# Substitutions in a minibinder against a pyridoxamine 5'-phosphate oxidase domain protein

The target was a pyridoxamine 5'-phosphate oxidase N-terminal domain-containing protein from Pseudomonadota.

Target sequence: MAVIYLGRSAYNFHRREVMMGYKLSTSSAWSEDQVRDYLDTTVLPCRLASIDQNGFPQVTSMWFLQKNKFIYLSARSKSLICARLKRNNKVGFEIAGENPPYSGVRGRGTATLINAVSEPVLEKLIEKYLISTDSSLAKWLLSHPQSESTIKIVPEWMTSWDYSSRMD

Starting binder sequence: MKEELRKEIRKIYEEHREEIERRFPLLKAITKAVLAGKKVDYEEFYENIRQALQTPNFPKELQRLVELIIKLVDEEEKES

Co-folded model of the target and the binder:
């Protein structure tokens, strides 16, 4: 079987990924629109898997938001998660409840670190996960924006499960 | 002011002691250090608070505990 290589294959590959977004598993319980709605409304944190310097996976619980099919998180620039992602940008992720009935989304993708001053997300994360952005806690969390990095995940593929009808 | 903050911090901690000690060992450590009047490293303090808040189903009552701890740390720094 022949493998076809286009002369500008890197360009064509990047164009195609941008145009199509991520791949949704054919066994997904939810449609792409339902996954979008779930990710937009859930206040469950993301479990983000990253690879440490020794090749072991590490799992970190982090606030996230979805925008334009990307997943955004925020972390301190000097944090271990940022160091790991600079070395290896491949990630796995899961957003799922811990109590029955079990449902959720999981997937994988690649991460890009962005200067939080140019693309800030922490305030929106605080608004999503904490009740008030006007609290002293919210103000304190936002007091050093130069110390934050935005983590942008481009999902490669995702799936979902929903056992609501099975666990009644 | 600072003693009133310590009293309220102790009250909330005691009301939620089992949950804090089971789920949030870093919050336990920070609360004890602050109540003892120990100085805290700011980056370590920030990261520990941030990690606790990002845990699933973080209790609303513990958000108030965190706010009081931050207030007490701020009052200690003003007097330094």
């Amino acid at each position: 079987m022949a493998v076809i290589y286009l002369g500008r294959s890197a360009y064509n590959f990047h164009r195609r990924e941008v145009m199509m977004g991520y791949k949704l598993s054919t066994s997904s319980a939810w449609s792409e629109d339902q996954v979008r709605d779930y990710l937009d409304t859930t206040v469950l944190p993301c479990r983000l898997a990253s690879i440490d310097q020794n090749g072991f996976p590490q799992v970190t619980s982090m606030w996230f938001l979805q925008k334009n099919k990307f997943i955004y998180l925020s972390a301190r620039s000097k944090s271990l998660i940022c160091a790991r992602l600079k070395r290896n940008n491949k990630v796995g992720f899961e957003i799922a409840g811990e109590n029955p009935p079990y449902s959720g989304v999981r997937g994988r993708g690649t991460a890009t670190l962005i200067n939080a001053v140019s693309e800030p997300v922490l305030e929106k994360l605080i608004e999503k996960y904490l009740i008030s952005t006007d609290s002293s806690l919210a103000k304190w969390l936002l007091s050093h924006p130069q110390s934050e990095s935005t983590i942008k995940i481009v999902p490669e593929w995702m799936t979902s499960w929903d056992y609501s009808s099975r666990m009644d | 002011m600072k003693e009133e903050l310590r009293k309220e911090i102790r009250k909330i901690y005691e009301e939620h002691r089992e949950e804090i000690e089971r789920r949030f060992p870093l919050l336990k450590a920070i609360t004890k250090a602050v109540l003892a009047g120990k100085k805290v490293d700011y980056e370590e303090f920030y990261e520990n608070i941030r990690q606790a808040l990002q845990t699933p189903n973080f209790p609303k009552e513990l958000q108030r505990l965190v706010e009081l701890i931050i207030k007490l740390v701020d009052e200690e720094e003003k007097e330094s």

All structures and outcomes below are computed predictions, not laboratory measurements.

## 1. Q54D and K60E

In the starting binder, the first reference, Gln54 (helix 3) lay against target Met62 and Trp63 and hydrogen-bonded with Ser61 and Trp63. Binder Lys60 (helix 4) grazed target Ile131. The variant was predicted to weaken binding. Glu60 moved onto Ile131, while Asp54 stayed beside the same strand without the hydrogen bonds. Aspartate is shorter than glutamine and lacks its donor group, which may explain the loss.

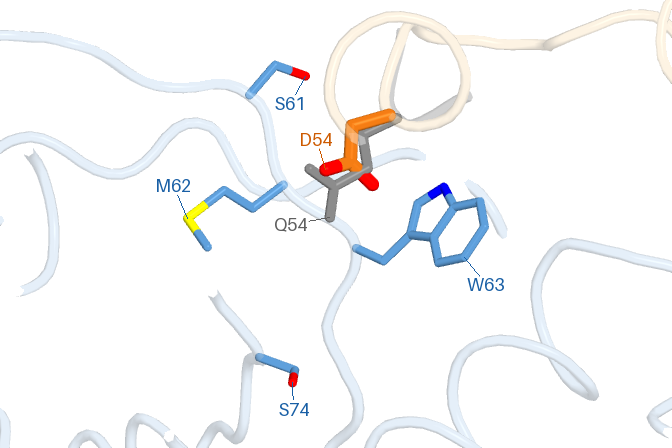
Q54D with target Ser61, Met62, Trp63 and Ser74; close-ups show old side chains in gray, new ones in orange and target residues in blue. Dashes in these pictures mark polar contacts in a single prediction; the text follows the consensus of the predictions, so the two can differ.

## 2. Y46F, L53P and K71I

In helix 3, binder Tyr46 contacted target Arg76, Trp140 and Leu141 and hydrogen-bonded to the Leu141 backbone, while Leu53 touched target Trp63, Leu137 and Leu141. Binder Lys71 (helix 4) had no stable partner. Predicted binding weakened sharply, and the variant could not be placed reliably. Phenylalanine lacks the tyrosine hydroxyl, and proline tends to disrupt helices; either could have contributed.

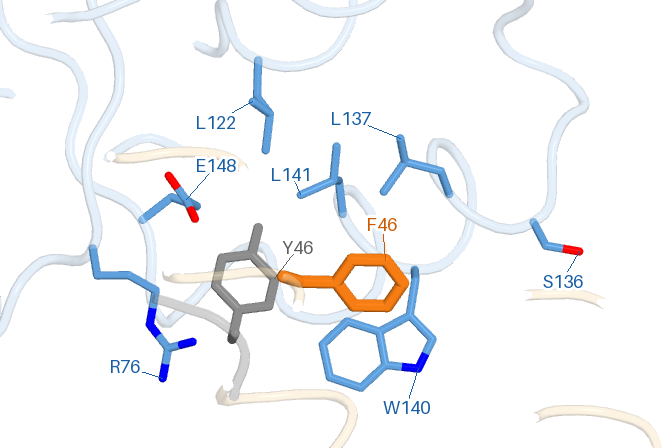
Y46F with nearby target residues, including Arg76, Trp140 and Leu141.

## 3. Q63F and V66W

Binder Gln63 and Val66, both in helix 4, only brushed target Leu130 and Leu137, respectively. Making both aromatic was predicted to weaken binding. Phe63 reached both leucines, but Trp66 still hardly met Leu137. The contacts do not explain the decline.

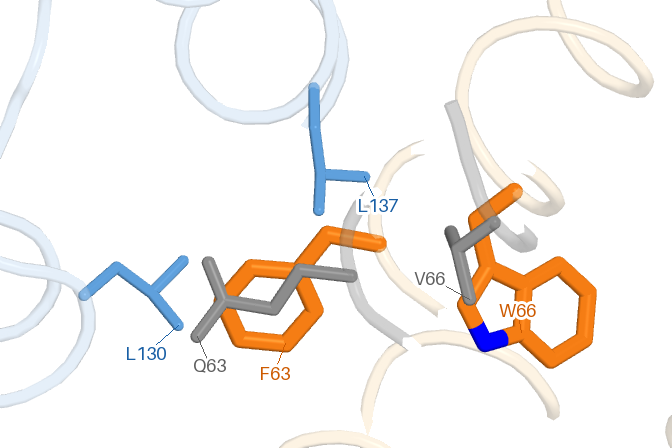
Q63F and V66W with target Leu130 and Leu137.

## 4. V66L and E67I

Binder Val66 skimmed target Leu137, and its neighbor Glu67 rested against it. These substitutions were predicted to strengthen binding, and the variant became the reference. Leu66 made no lasting contact, whereas Ile67 touched target Asp134 and Leu137, and binder Gln63 also reached Leu137. Better nonpolar cover of that leucine may have helped, as may removing a negative charge near Asp134.

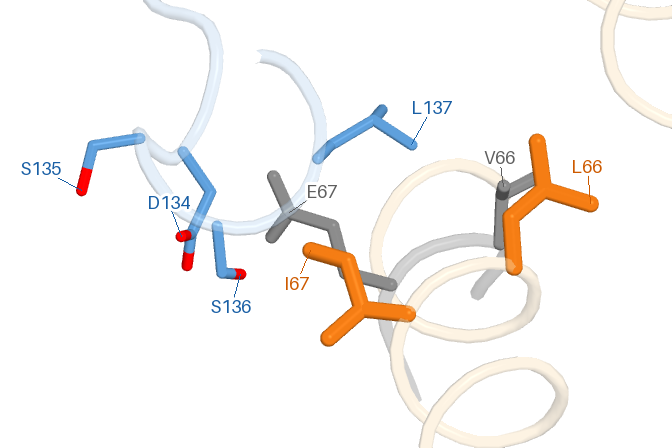
E67I and V66L with target Asp134, Ser135, Ser136 and Leu137.

## 5. Y46R and K60E

Binder Tyr46 sat among target Arg76, Trp140 and Leu141, and Lys60 lightly touched target Ile131 and Ser132. A large weakening of binding was predicted. Glu60 met Ile131, and Arg46 lay against target Trp140 and His144, giving up Arg76 and Leu141. Binder Tyr42, Arg50 and Leu53 also lost packing. A flexible cation probably substituted poorly for a ring beside the positive Arg76.

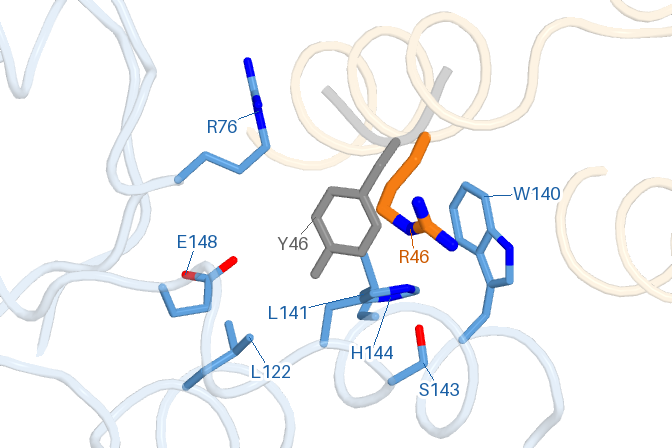
Y46R with target residues including Arg76, Trp140, Leu141 and His144.

## 6. F45E, L53Q and I70Q

Binder Phe45 (helix 3) and Ile70 (helix 4) flanked target Trp140, while Leu53 contacted target Trp63, Leu130, Leu137 and Leu141. The variant was predicted to weaken binding greatly, and no dependable complex emerged. Polar side chains were probably ill suited to this hydrophobic surface, although the individual effects were not separated.

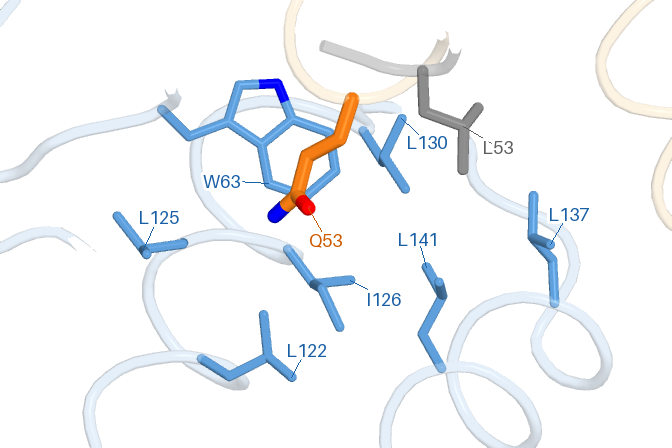
L53Q, with the variant laid onto the reference pose, near target Trp63, Leu130, Leu137 and Leu141.

## 7. Y46L and Q54K

Binder Tyr46 hydrogen-bonded to the backbone of target Leu141, and Gln54 bonded with target Ser61 and Trp63. Replacing both was predicted to weaken binding severely, leaving the binder's position uncertain. Leucine has neither ring nor hydroxyl, and the lysine side chain cannot accept hydrogen bonds, so two anchors may have been compromised together.

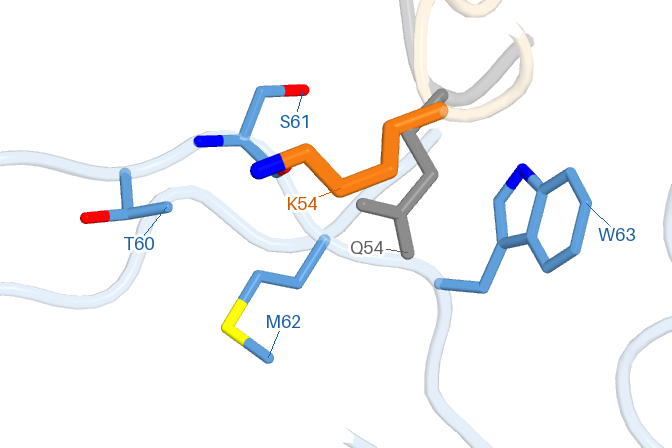
Q54K, with the variant laid onto the reference pose, beside target Thr60, Ser61, Met62 and Trp63.

## 8. E47L, I67R and I70M

Binder Glu47 (helix 3) touched target Arg76, Ile67 touched target Asp134 and Leu137, and Ile70 touched target Trp140. Predicted binding was much weaker. The binder shifted: Met70 contacted Leu137 and Trp140, but Leu47 and Arg67 made only glancing contacts. Binder Tyr46 exchanged its bond to target Leu141 for one to Glu148, and Gln54 lost its bond to target Ser61. Looser packing and the removal of an acid beside Arg76 were plausible causes.

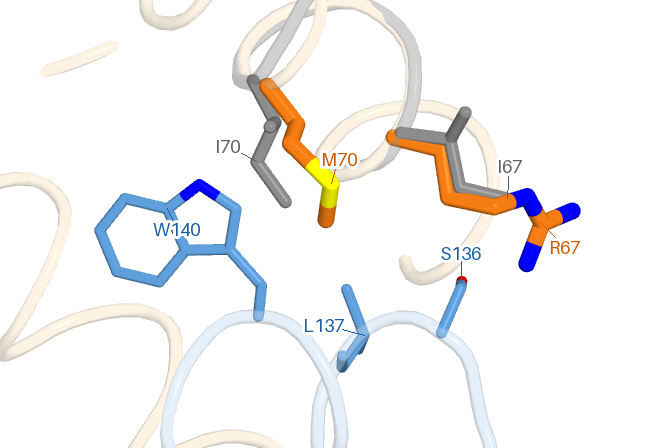
I70M and I67R, with the old binder laid onto the new pose, near target Ser136, Leu137 and Trp140.

## 9. F45I and I49T

Binder Phe45 and Ile49, a turn apart in helix 3, both leaned on target Trp140. This pair was predicted to weaken binding substantially. Both replacements still touched Trp140, and Thr49 also reached target Leu137 and Leu141. However, the binder moved, and its Tyr42 and Arg50 lost packing against target His144 and Leu122. The smaller side chains may have altered how the helix sat, while threonine brought a hydroxyl into nonpolar surroundings.

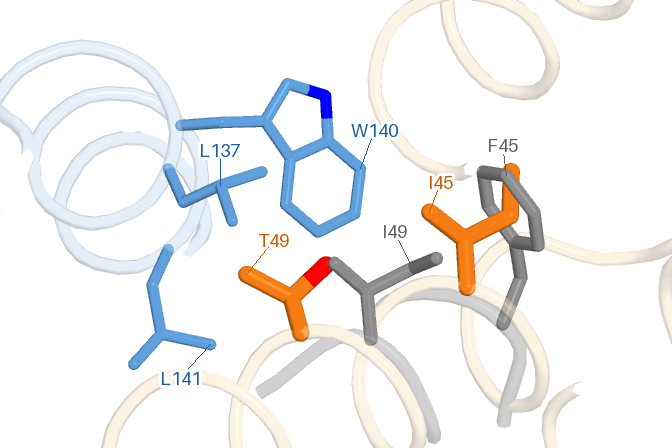
I49T and F45I, with the old binder laid onto the new pose, near target Leu137, Trp140 and Leu141.

## 10. F45W, P56K and Q63L

Binder Phe45 contacted target Trp140, Pro56 (in the loop after helix 3) contacted target Pro45, and Gln63 contacted target Leu137. The prediction was for far weaker binding. Trp45 and Leu63 scarcely touched their partners, and Lys56 had none. A new salt bridge from binder Glu47 to target Arg76 and a bond from binder Gln51 to target Ser61 apparently did not offset the lost packing.

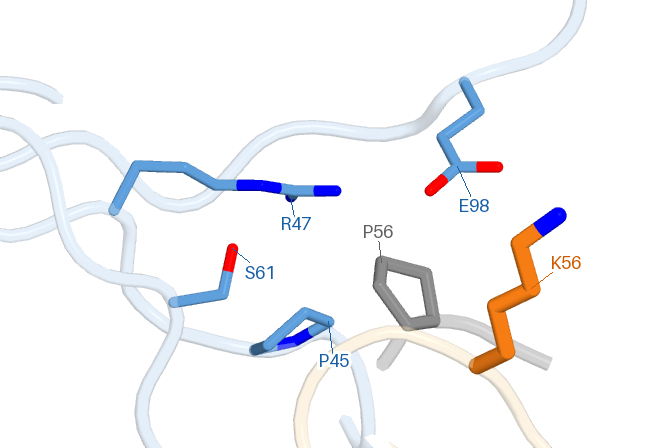
P56K with target Pro45, Arg47, Ser61 and Glu98.

## 11. Y46R and Q63R

Binder Tyr46 lay against target Arg76, Trp140 and Leu141, and Gln63 against target Leu137. Introducing arginine at both positions was predicted to weaken binding. Arg46 hydrogen-bonded to target Trp140, Leu141, Ser143 and His144, and Arg63 formed a salt bridge with target Asp134. As in variant 5, binder Tyr42 and Arg50 lost packing against target His144 and Leu122, suggesting that added polar bonds could not replace the fit around the tyrosine.

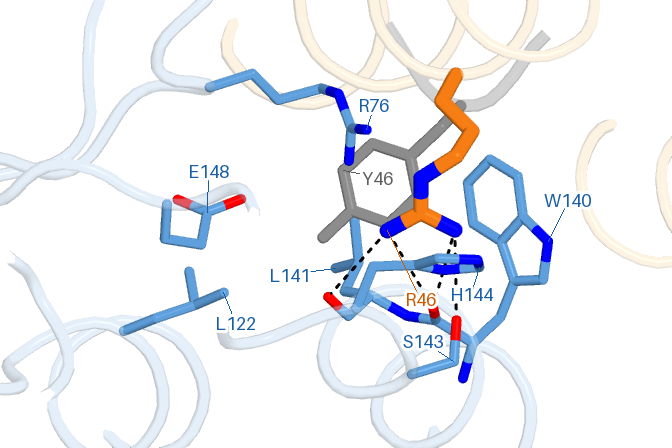
Y46R with target residues including Trp140, Leu141, Ser143 and His144.

## 12. P56L and K60G

Binder Pro56 rested on target Pro45, while Lys60 grazed target Ile131 and Ser132. Binding was predicted to weaken. Neither new residue held a contact with the target. Proline may have both supplied packing and stiffened the loop, and glycine may have loosened helix 4.

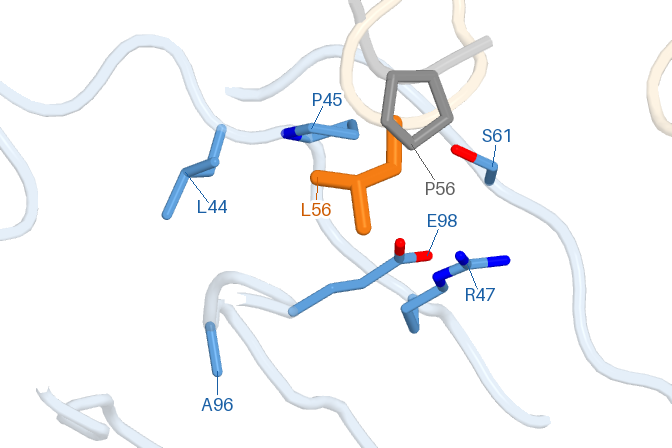
P56L with target residues including Pro45, Arg47 and Ser61.

## 13. Q63E and I67D

Binder Gln63 touched target Leu137, and Ile67 touched target Asp134 and Leu137. The two acidic substitutions were predicted to strengthen binding and were carried forward as the new reference. Glu63 contacted target Leu130 and Ile131 and hydrogen-bonded to the Ile131 and Ser132 backbone. Asp67 stayed against Leu137 and bonded to the backbone of target Ser136 and Leu137. The carboxylates probably satisfied exposed backbone NH groups in this loop and at the start of the following helix. Binder Tyr46 also gained a bond to target Glu148, and Leu66 reached Leu137.

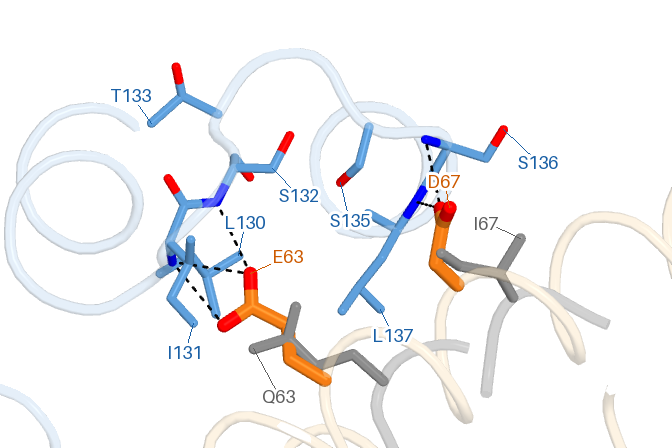
Q63E and I67D with target residues including Ile131, Ser132, Ser136 and Leu137.

## 14. F45L, R50M and T55S

Binder Phe45 contacted target Trp140, and Thr55, in the loop, brushed target Pro45 and Ser61. Binder Arg50 (helix 3) touched target Leu122, hydrogen-bonded to the Ser74 backbone and formed a salt bridge with Glu148. Together the substitutions were predicted to strengthen binding, making this variant the reference. Leu45 and Ser55 kept their predecessors' contacts, while Met50 settled against target Trp63 and Leu141. Binder Tyr46 lost its bond to Leu141, and Tyr42 traded a bond to target His144 for one to Trp140. Methionine may have filled this hydrophobic site without the cost of burying a charge, though it was not tested alone.

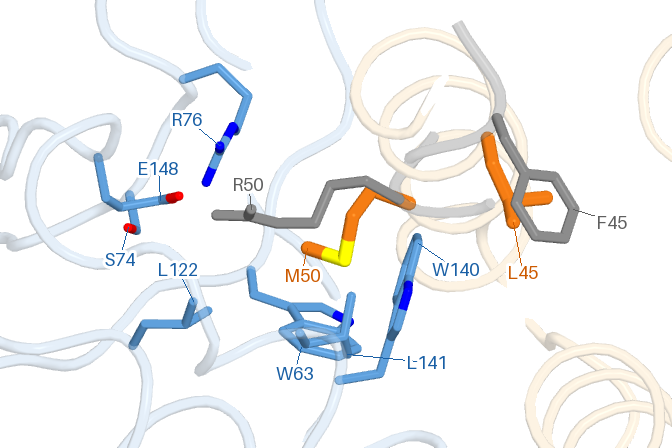
R50M and F45L with target residues including Trp63, Trp140, Leu141 and Glu148.

## 15. Y42W, L53Q and K71Y

Binder Tyr42 (helix 3) lay against target Trp140 and His144 and hydrogen-bonded to Trp140 and Ser143. Binder Leu53 contacted target Trp63 and Leu130, and Lys71 met target Ser136. The variant was predicted to weaken binding markedly, and no trustworthy placement was found. L53Q, shared with variant 6, was a likely contributor, but losing the Tyr42 hydroxyl could also have mattered.

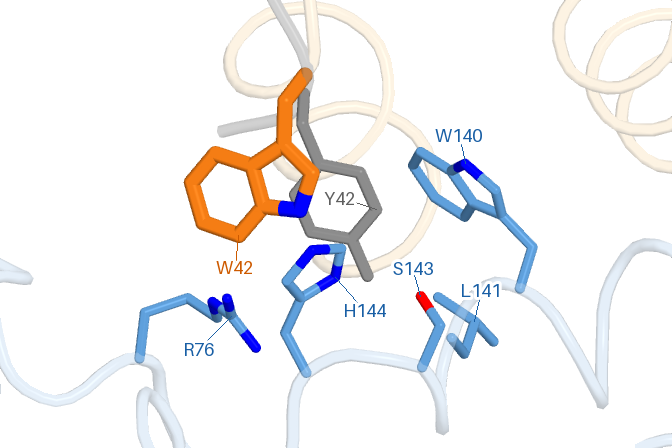
Y42W, with the variant laid onto the reference pose, near target Trp140, Ser143 and His144.

## The final design and what the predictions favor

Variant 14 was the best overall, with a confidently modelled interface and much stronger predicted binding than the start. It differed from the start by F45L, R50M, T55S, Q63E, V66L and E67D.

Final binder sequence: MKEELRKEIRKIYEEHREEIERRFPLLKAITKAVLAGKKVDYEELYENIMQALQSPNFPKELERLLDLIIKLVDEEEKES

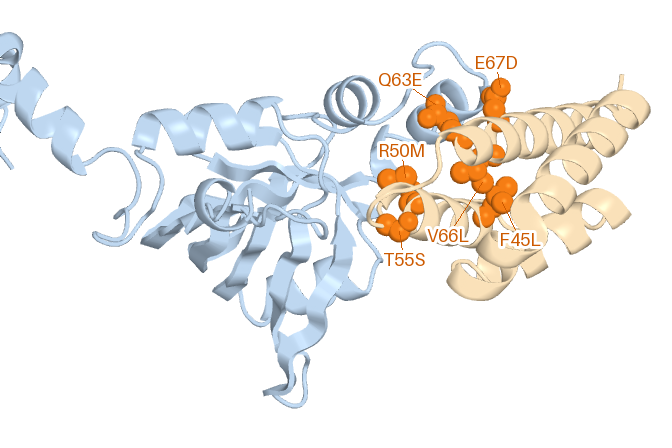
The final complex, with the target in pale blue, the binder in pale orange and side chains differing from the start as orange spheres.

Since substitutions were always made in groups, preferences at single positions remain inferences. The predictions favored a nonpolar center, with binder Leu45, Ile49 and Ile70 around target Trp140, and binder Met50 and Leu53 against target Trp63. Binder Tyr42 and Tyr46 added rings against Trp140 and hydrogen bonds to target Ser143 and Glu148, respectively.

At the edges, the favored design kept binder Glu43 paired with target Arg76, Gln54 bonded along target Ser61 to Trp63, and Pro56 against target Pro45. Acidic side chains at binder positions 63 and 67 suited the target backbone from Ile131 to Leu137.

The predictions disfavored variants that replaced binder Tyr46, Gln54 or Pro56, put polar residues or proline in the hydrophobic center, or introduced tryptophan at 45 or 66 or arginine at 63 or 67.